# Shaping a nanobody against a bacterial DUF5666 protein

An arginine sits between glycines in a loop of the target, a bacterial DUF5666 domain-containing protein. Around it lie aromatic side chains on strands and a glutamate on a helix. The binder is a 122-residue nanobody.

Target sequence, possibly one domain of the protein: MKRLQGVITFKDIGRGTWEFLSKDGQRYEIVGGDESLYQDGQQVTIRGNILKDAMSAGNIGPIFEVQSIED

Starting nanobody: QVQLQESGGGLVQAGGSLRLSCAASGSISKIFSMGWYRQAPGKEREFVATIQSLGSTHSADSVKGRFTISRDNAKNTVYLQMNSLKPEDTAVYYCAVSLVPGGLTDYTKIYWGQGTQVTVSS

Here is the predicted structure of the unmutated complex.
Amino acid sequence: MKRLQGVITFKDIGRGTWEFLSKDGQRYEIVGGDESLYQDGQQVTIRGNILKDAMSAGNIGPIFEVQSIED
Amino acid sequence: QVQLQESGGGLVQAGGSLRLSCAASGSISKIFSMGWYRQAPGKEREFVATIQSLGSTHSADSVKGRFTISRDNAKNTVYLQMNSLKPEDTAVYYCAVSLVPGGLTDYTKIYWGQGTQVTVSS
């Protein structure tokens, strides 16, 4: 399980994509977790897993399946 | 296990308005993401608007200011109010839902409607 800190942003790419920009500069598409995550511009720490062998349809980066939010 | 019923399409003059509806039924625990997409002849299906379960909305630039997405969670229904319609809005409009937060993606199950035709004459 990976821990990431960063910012959530909605992008008009593909079917509409929720991007997470990690502090290390890596971008992810996120799915799952708590519904409260899905607000534009939110700064959060998340825990979850990178889905291997999957890339966002919009070429944002790897897919990160959220398991939990860290306070 | 989720069925989507779209309605409200039709023929309208440029400058007119239409309101699309899409009701979800079946064995549904909770619908998190709902959205509208469209496909014109000879083009790929494109994003129009989405709304999340807590009410956050996003629209394509081409429809901002003219189209408004909304939802009624008690009825599991999503709406698209389309104002100031233009001939280039002519397309089949599809509703889509996901049972996963943030889940209108290729990596989760998406339930699609059959589509409703919107035709805007000049």
């Amino acid at each position: 399980m990976k821990r990431l800190q960063g910012v959530i942003t909605f992008k008009d790419i593909g079917r509409g994509t929720w991007e997470f920009l990690s502090k290390d500069g890596q971008r992810y598409e996120i799915v799952g977790g708590d519904e409260s995550l899905y607000q534009d511009g939110q700064q959060v720490t998340i825990r979850g897993n990178i889905l291997k062998d999957a890339m966002s349809a919009g070429n944002i980066g790897p897919i990160f399946e959220v398991q939990s939010i860290e306070d | 296990q989720v069925q989507l019923q779209e309605s409200g399409g039709g023929l309208v003059q440029a400058g007119g308005s239409l309101r699309l509806s899409c009701a979800a039924s079946g064995s549904i625990s909770k619908i998190f993401s709902m959205g509208w997409y469209r496909q014109a002849p000879g083009k790929e299906r494109e994003f129009v608007a989405t709304i999340q379960s807590l009410g956050s909305t996003h629209s394509a630039d081409s429809v901002k200011g003219r189209f408004t997405i909304s939802r009624d969670n008690a009825k599991n229904t999503v709406y698209l109010q389309m104002n100031s319609l233009k001939p280039e809005d002519t397309a089949v409009y599809y509703c889509a839902v996901s049972l996963v937060p943030g889940g209108l993606t290729d990596y989760t199950k998406i339930y699609w409607g059959q589509g409703t035709q919107v035709t805007v004459s000049s």

Numbering runs sequentially along each chain rather than by an antibody scheme. All structures and binding outcomes here are computed predictions, and none has been measured.

At the start, the nanobody's Tyr37, Phe47, Asp106 and Ile110 surround the target's loop arginine, Arg15, while its CDR1 and CDR2 loops meet the helical glutamate, Glu35. Every mutation is in the nanobody, and each design is compared with the parent sequence, the best one so far.

## Phe32Val and Gly102Asn

Phe32 in CDR1 rests against the target's Glu35, while Gly102 in CDR3 grazes its Trp18, Ile30, Val31 and Tyr38. What happens when the first shrinks to valine and the second grows to asparagine?

The pair is predicted to weaken binding greatly, leaving no reliable model of the complex. Valine may cover too little of Glu35, or asparagine may crowd its neighbors.

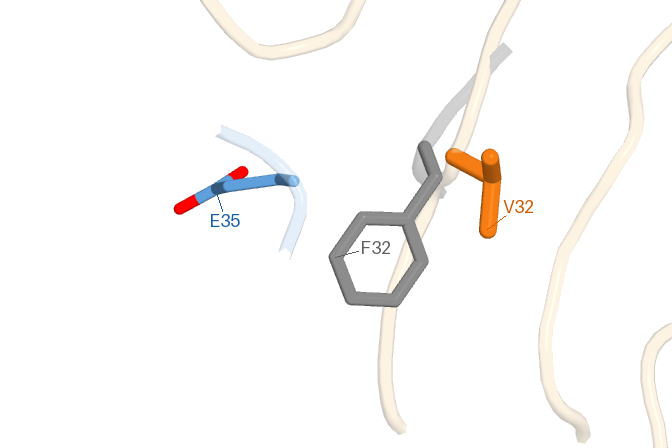
Phe32Val beside Glu35, with the old side chain in gray, the new one in orange and target residues in blue. These views use one predicted model apiece and draw its polar contacts as dashes; a bond that most other predictions lack is treated as absent in the text.

## Ser56Gly and Gly102Leu

Ser56 in CDR2 and Gly102 both lie lightly against the target's Trp18 and Tyr38. How does the design fare with glycine at 56 and leucine at 102?

The result is a large predicted loss, with no dependable placement on the target. Leucine could suit aromatic neighbors, but there may be no room for it. A more flexible CDR2 could also be responsible.

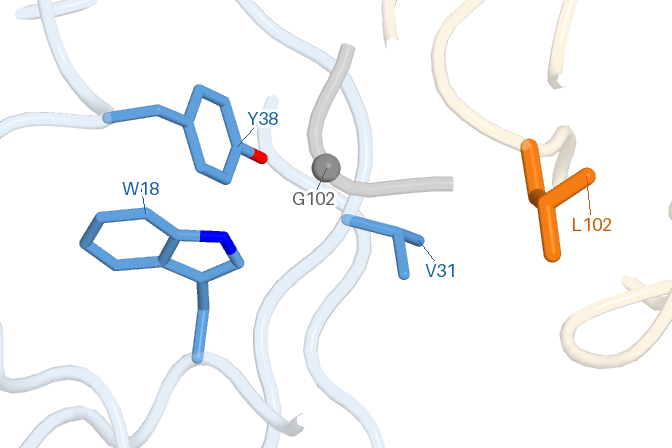
Gly102Leu near the target's Trp18, Val31 and Tyr38.

## Leu54Gln and Tyr107Arg

Leu54 in CDR2 leans on the target's Glu35 and Ser36. Tyr107 in CDR3 lies against its Ala54 and Ile63 and hydrogen-bonds to its Met55 backbone. What comes of putting glutamine and arginine in their places?

Together they are predicted to strengthen binding, and this design becomes the parent sequence. Gln54 still touches Glu35. Arg107 keeps the Ile63 and Met55 contacts and adds a salt bridge to the target's Glu29. Elsewhere, the nanobody's Ser56 and His58 gain hydrogen bonds to Asp40, although some contacts with Arg15, Trp18 and Gly32 disappear. The new charge pair is a plausible cause, but the two mutations share the credit.

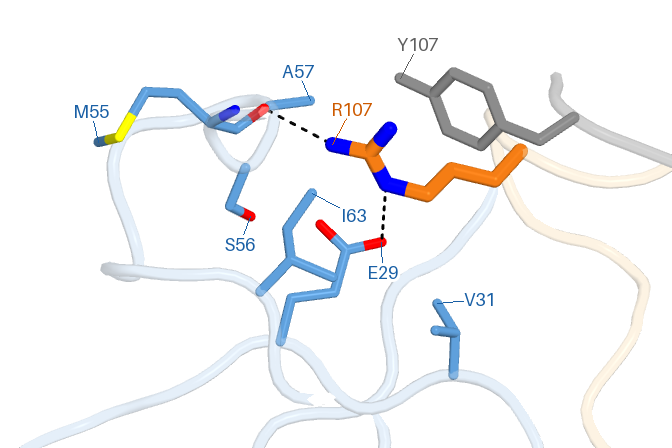
Tyr107Arg among the target's Glu29, Met55 and Ile63.

## His58Leu and Pro101Lys

His58 in CDR2 touches the target's Phe10 and hydrogen-bonds to Asp40. Pro101 in CDR3 nestles against its Asp34, Glu35 and Tyr38. What do leucine and lysine do here?

They bring a large predicted loss, and the binding arrangement becomes uncertain. Leucine's side chain cannot hydrogen-bond to Asp40, and lysine, although attracted to acids, lacks the ring that may shape CDR3.

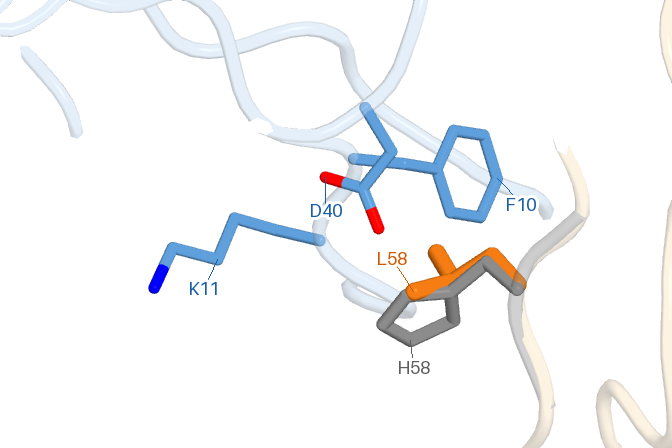
His58Leu near the target's Phe10 and Asp40.

## Pro101Trp and Arg107Ser

Pro101 sits against the target's Asp34, Glu35 and Tyr38, while Arg107 reaches Glu29, Met55 and Ile63. What follows from enlarging the first to tryptophan and shortening the second to serine?

Predicted binding falls sharply, and no convincing complex emerges. Serine cannot form the Glu29 salt bridge, and tryptophan may be too bulky for the proline's place. Either could account for the result.

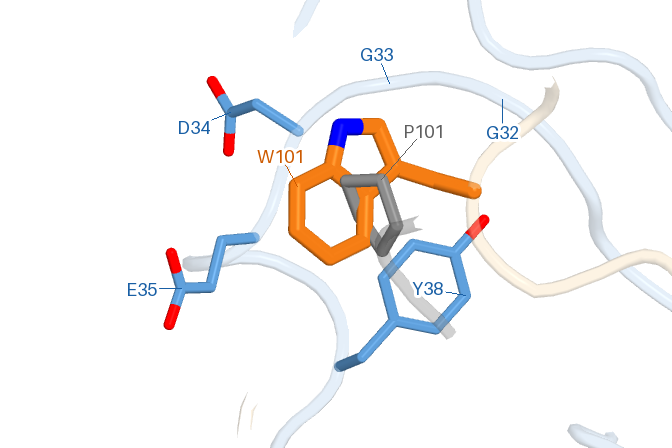
Pro101Trp beside the target's Asp34, Glu35 and Tyr38.

## Asp106Ser

In the parent sequence, CDR3's Asp106 hydrogen-bonds to the target's Arg15 backbone, and its own backbone pairs with that of Gly16. How does a smaller, neutral polar residue compare?

Serine is predicted to weaken binding substantially. It only brushes Arg15, Gly16 and Ala57, both hydrogen bonds vanish, and the nanobody's Trp112 loses contact with Arg15. The carboxylate probably holds the two loops together so that their backbones can pair.

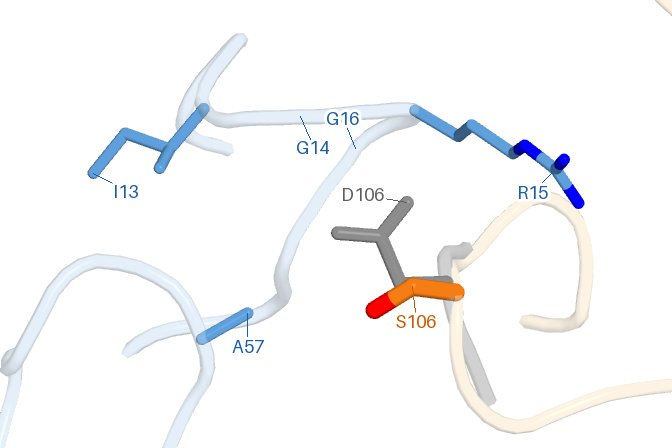
Asp106Ser beside the target's Gly14, Arg15 and Gly16.

## Ile110Val

Ile110 in CDR3 lies against the target's Arg15. What is the effect of removing a single carbon?

The predicted loss is large, and the nanobody can no longer be placed with confidence. Isoleucine may be just long enough to support the arginine, though this contact hardly explains so big an effect.

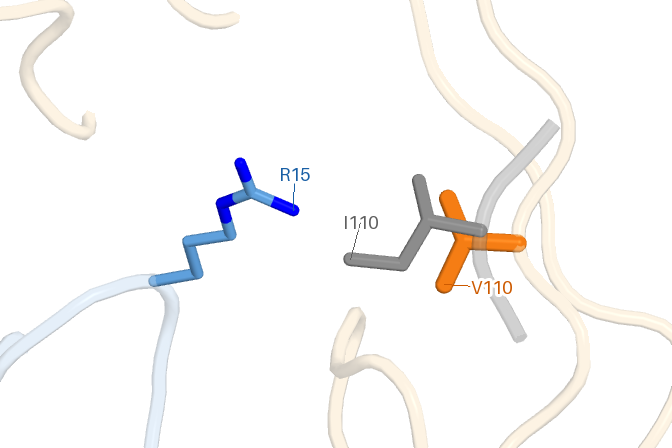
Ile110Val next to the target's Arg15.

## Arg107Ala

Arg107 pairs with the target's Glu29, rests on Ile63 and hydrogen-bonds to the Met55 backbone. What happens when only a methyl group remains?

This mutation is predicted to weaken binding greatly. Ala107 still touches Ile63 but loses the salt bridge and hydrogen bond. The nanobody's Ser56 also shifts from Gln39 and Asp40 to Tyr38, and contacts regained with Arg15 and Trp18 do not appear to compensate. Because this mutation stands alone, it supports a role for arginine's reach and polar tip.

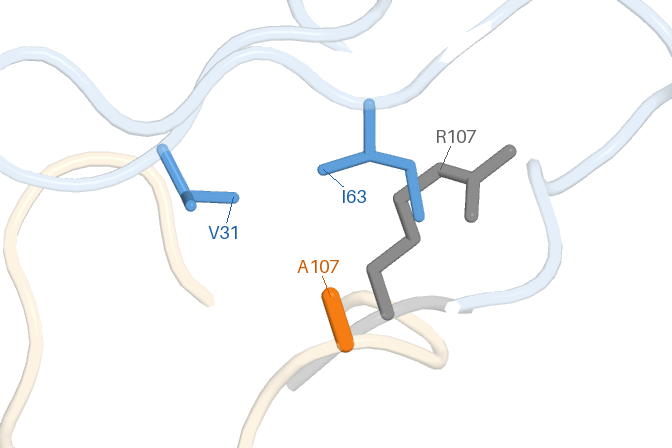
Arg107Ala near the target's Val31 and Ile63.

## Pro101His and Gly102Val

Pro101 meets the target's Asp34, Glu35 and Tyr38, and neighboring Gly102 skims Trp18 and Tyr38. How do histidine and valine fare side by side?

A large predicted loss follows, without a trustworthy bound structure. Proline restricts the backbone while glycine permits unusual angles, so replacing both may reshape this part of CDR3.

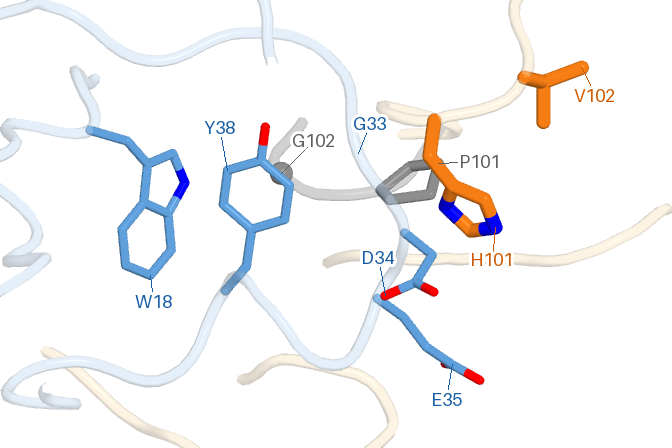
Pro101His and Gly102Val near the target's Trp18, Glu35 and Tyr38.

## Pro101Ile and Leu104His

Pro101 lies on the target's Asp34, Glu35 and Tyr38, whereas Leu104 in CDR3 makes only glancing contact with Phe10, Arg15 and Gly16. What does pairing isoleucine with histidine do?

The combination is predicted to weaken binding severely, and its position on the target is unresolved. Isoleucine keeps proline's nonpolar character without its backbone constraint, which may matter, but the more polar histidine could equally be the cause.

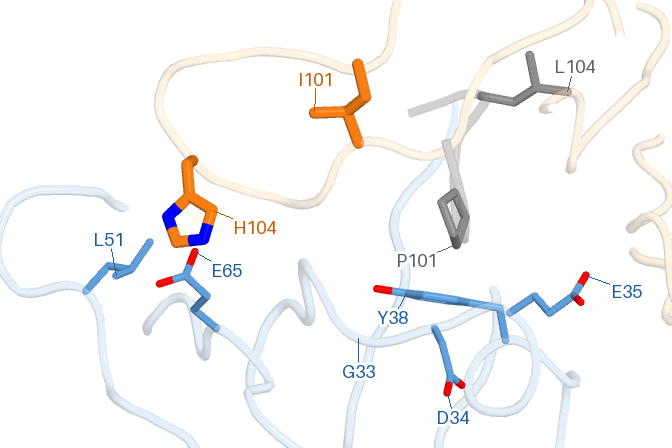
Pro101Ile and Leu104His, with target residues including Asp34, Glu35 and Tyr38.

## Arg107Trp

Arg107 spans the target's Ile63, Met55 backbone and Glu29. How does a large aromatic side chain compare?

Tryptophan produces a large predicted loss and no credible complex. It cannot form a salt bridge with Glu29. Since the starting tyrosine is accommodated here, the difficulty may also involve the wider ring system rather than aromatic character itself.

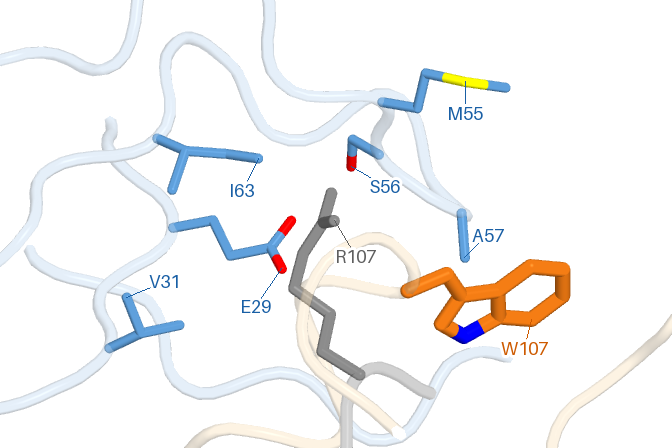
Arg107Trp among the target's Glu29, Met55 and Ile63.

## Phe32Tyr

Phe32 in CDR1 rests on the target's Glu35. What does adding a hydroxyl group to its ring do?

It yields a predicted gain, and Tyr32 joins Gln54 and Arg107 in the parent sequence. The ring still lies against Glu35 and no new hydrogen bond appears, so the contacts do not explain the improvement. A more polar ring may simply suit this charged neighborhood.

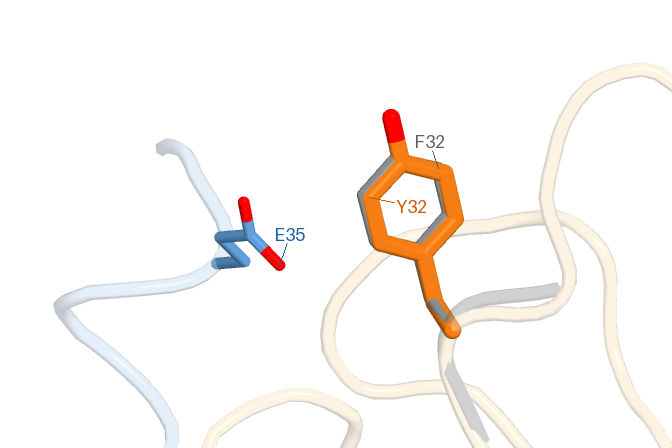
Phe32Tyr beside the target's Glu35.

## Gln52Phe

Gln52 in CDR2 lies against the target's Trp18. What happens when a phenyl ring takes its place?

Binding is predicted to weaken drastically, with no well-defined complex. Aromatic rings can stack, but that takes space and the right angle. The slimmer, more flexible glutamine probably fits better.

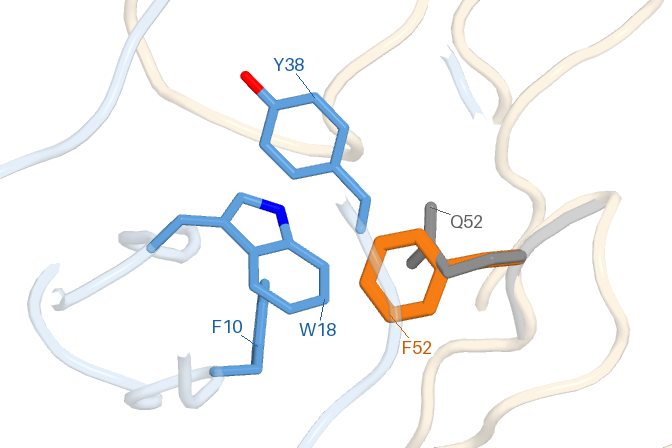
Gln52Phe near the target's Phe10, Trp18 and Tyr38.

## Pro101Asn

Pro101 fits against the target's Asp34, Glu35 and Tyr38. How does a small polar replacement fare on its own?

Asparagine gives a large predicted loss and no reliable bound arrangement. This isolates position 101, and bulk alone is an unlikely explanation. A need for proline's compact, rigid ring would also fit the designs carrying lysine, tryptophan, histidine and isoleucine.

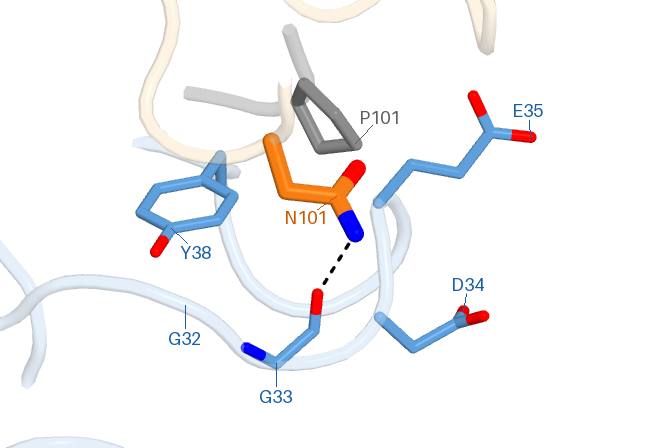
Pro101Asn beside the target's Asp34, Glu35 and Tyr38.

## Leu104Trp

Leu104 only just reaches the target's Phe10, Arg15 and Gly16. What does a larger hydrophobic side chain do there?

It is predicted to weaken binding greatly, leaving the complex in doubt. Light contact need not mean spare room. Leucine may support the shape of CDR3 in a way that the flat rings of tryptophan and histidine cannot.

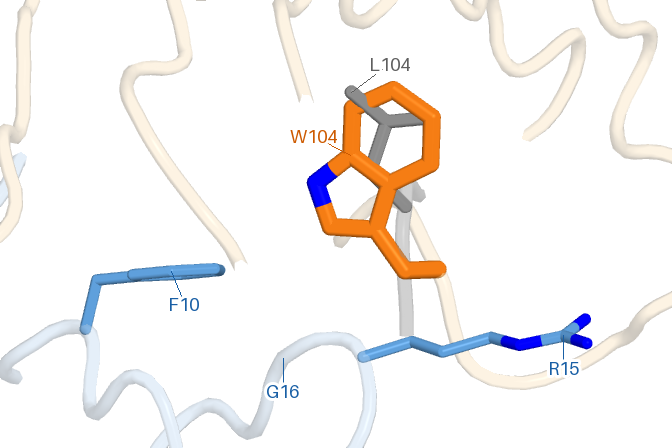
Leu104Trp near the target's Phe10, Arg15 and Gly16.

## Gly102Pro and Asp106Arg

In the current parent sequence, Gly102 hydrogen-bonds through its backbone to the target's Trp18. Asp106 touches Gly14 and hydrogen-bonds to the backbones of Arg15 and Gly16. What results from proline at 102 and arginine at 106?

The outcome is a large predicted loss, with no dependable model of the pair bound. Proline may distort the backbone facing Trp18. Arginine, like serine, removes the carboxylate, and it also puts positive charge near Arg15.

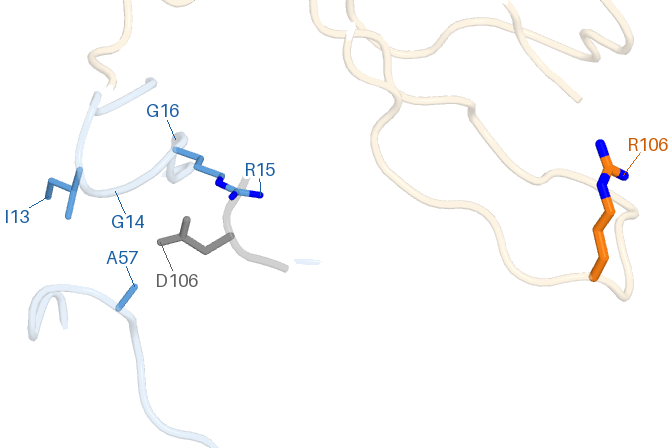
Asp106Arg beside the target's Gly14, Arg15 and Gly16.

## The best design

The best design carries Phe32Tyr, Leu54Gln and Tyr107Arg. It shows a large predicted gain over the start, although its modelled interface is only moderately confident.

Its sequence: QVQLQESGGGLVQAGGSLRLSCAASGSISKIYSMGWYRQAPGKEREFVATIQSQGSTHSADSVKGRFTISRDNAKNTVYLQMNSLKPEDTAVYYCAVSLVPGGLTDRTKIYWGQGTQVTVSS

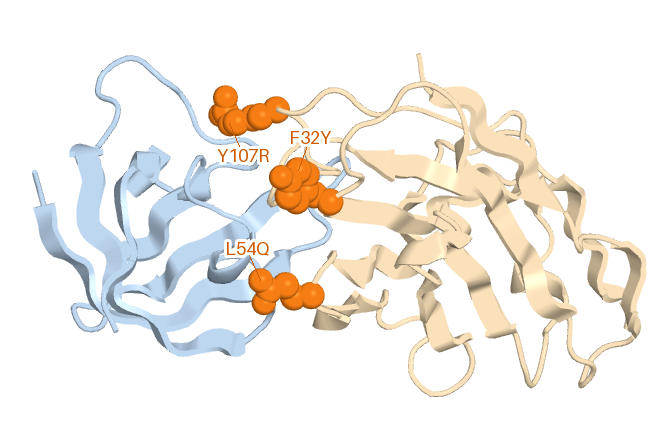
The final complex, with the target in pale blue, the nanobody in pale orange and the mutated side chains as orange spheres.

## What this target wants from a binder

Around the target's Arg15 loop, the predictions favor aspartate at nanobody position 106 for hydrogen bonding and isoleucine at 110 for packing, supported by the framework's Tyr37 and Trp112. At 107 they favor arginine, which can lie along Ile63 while reaching Glu29 and the Met55 backbone.

Around the target's Glu35, they favor tyrosine at 32 and proline at 101. The nanobody's Lys30 supplies a salt bridge, Ser53 a hydrogen bond and Gln54 further contact, though none of these is tested alone. Toward the target's Trp18, Phe10 and Asp40, the favored arrangement keeps a slender Gln52 and the hydrogen-bonding Ser56 and His58.

The predictions argue against shortening 106, 107 or 110, replacing Pro101, or adding large rings at 52 and 104 or tryptophan at 107. Glycine also looks safest at 102, although every replacement there comes with a second mutation. Overall, they favor preserving the shape of CDR3 while matching the target's acidic side chains with polar or positively charged partners.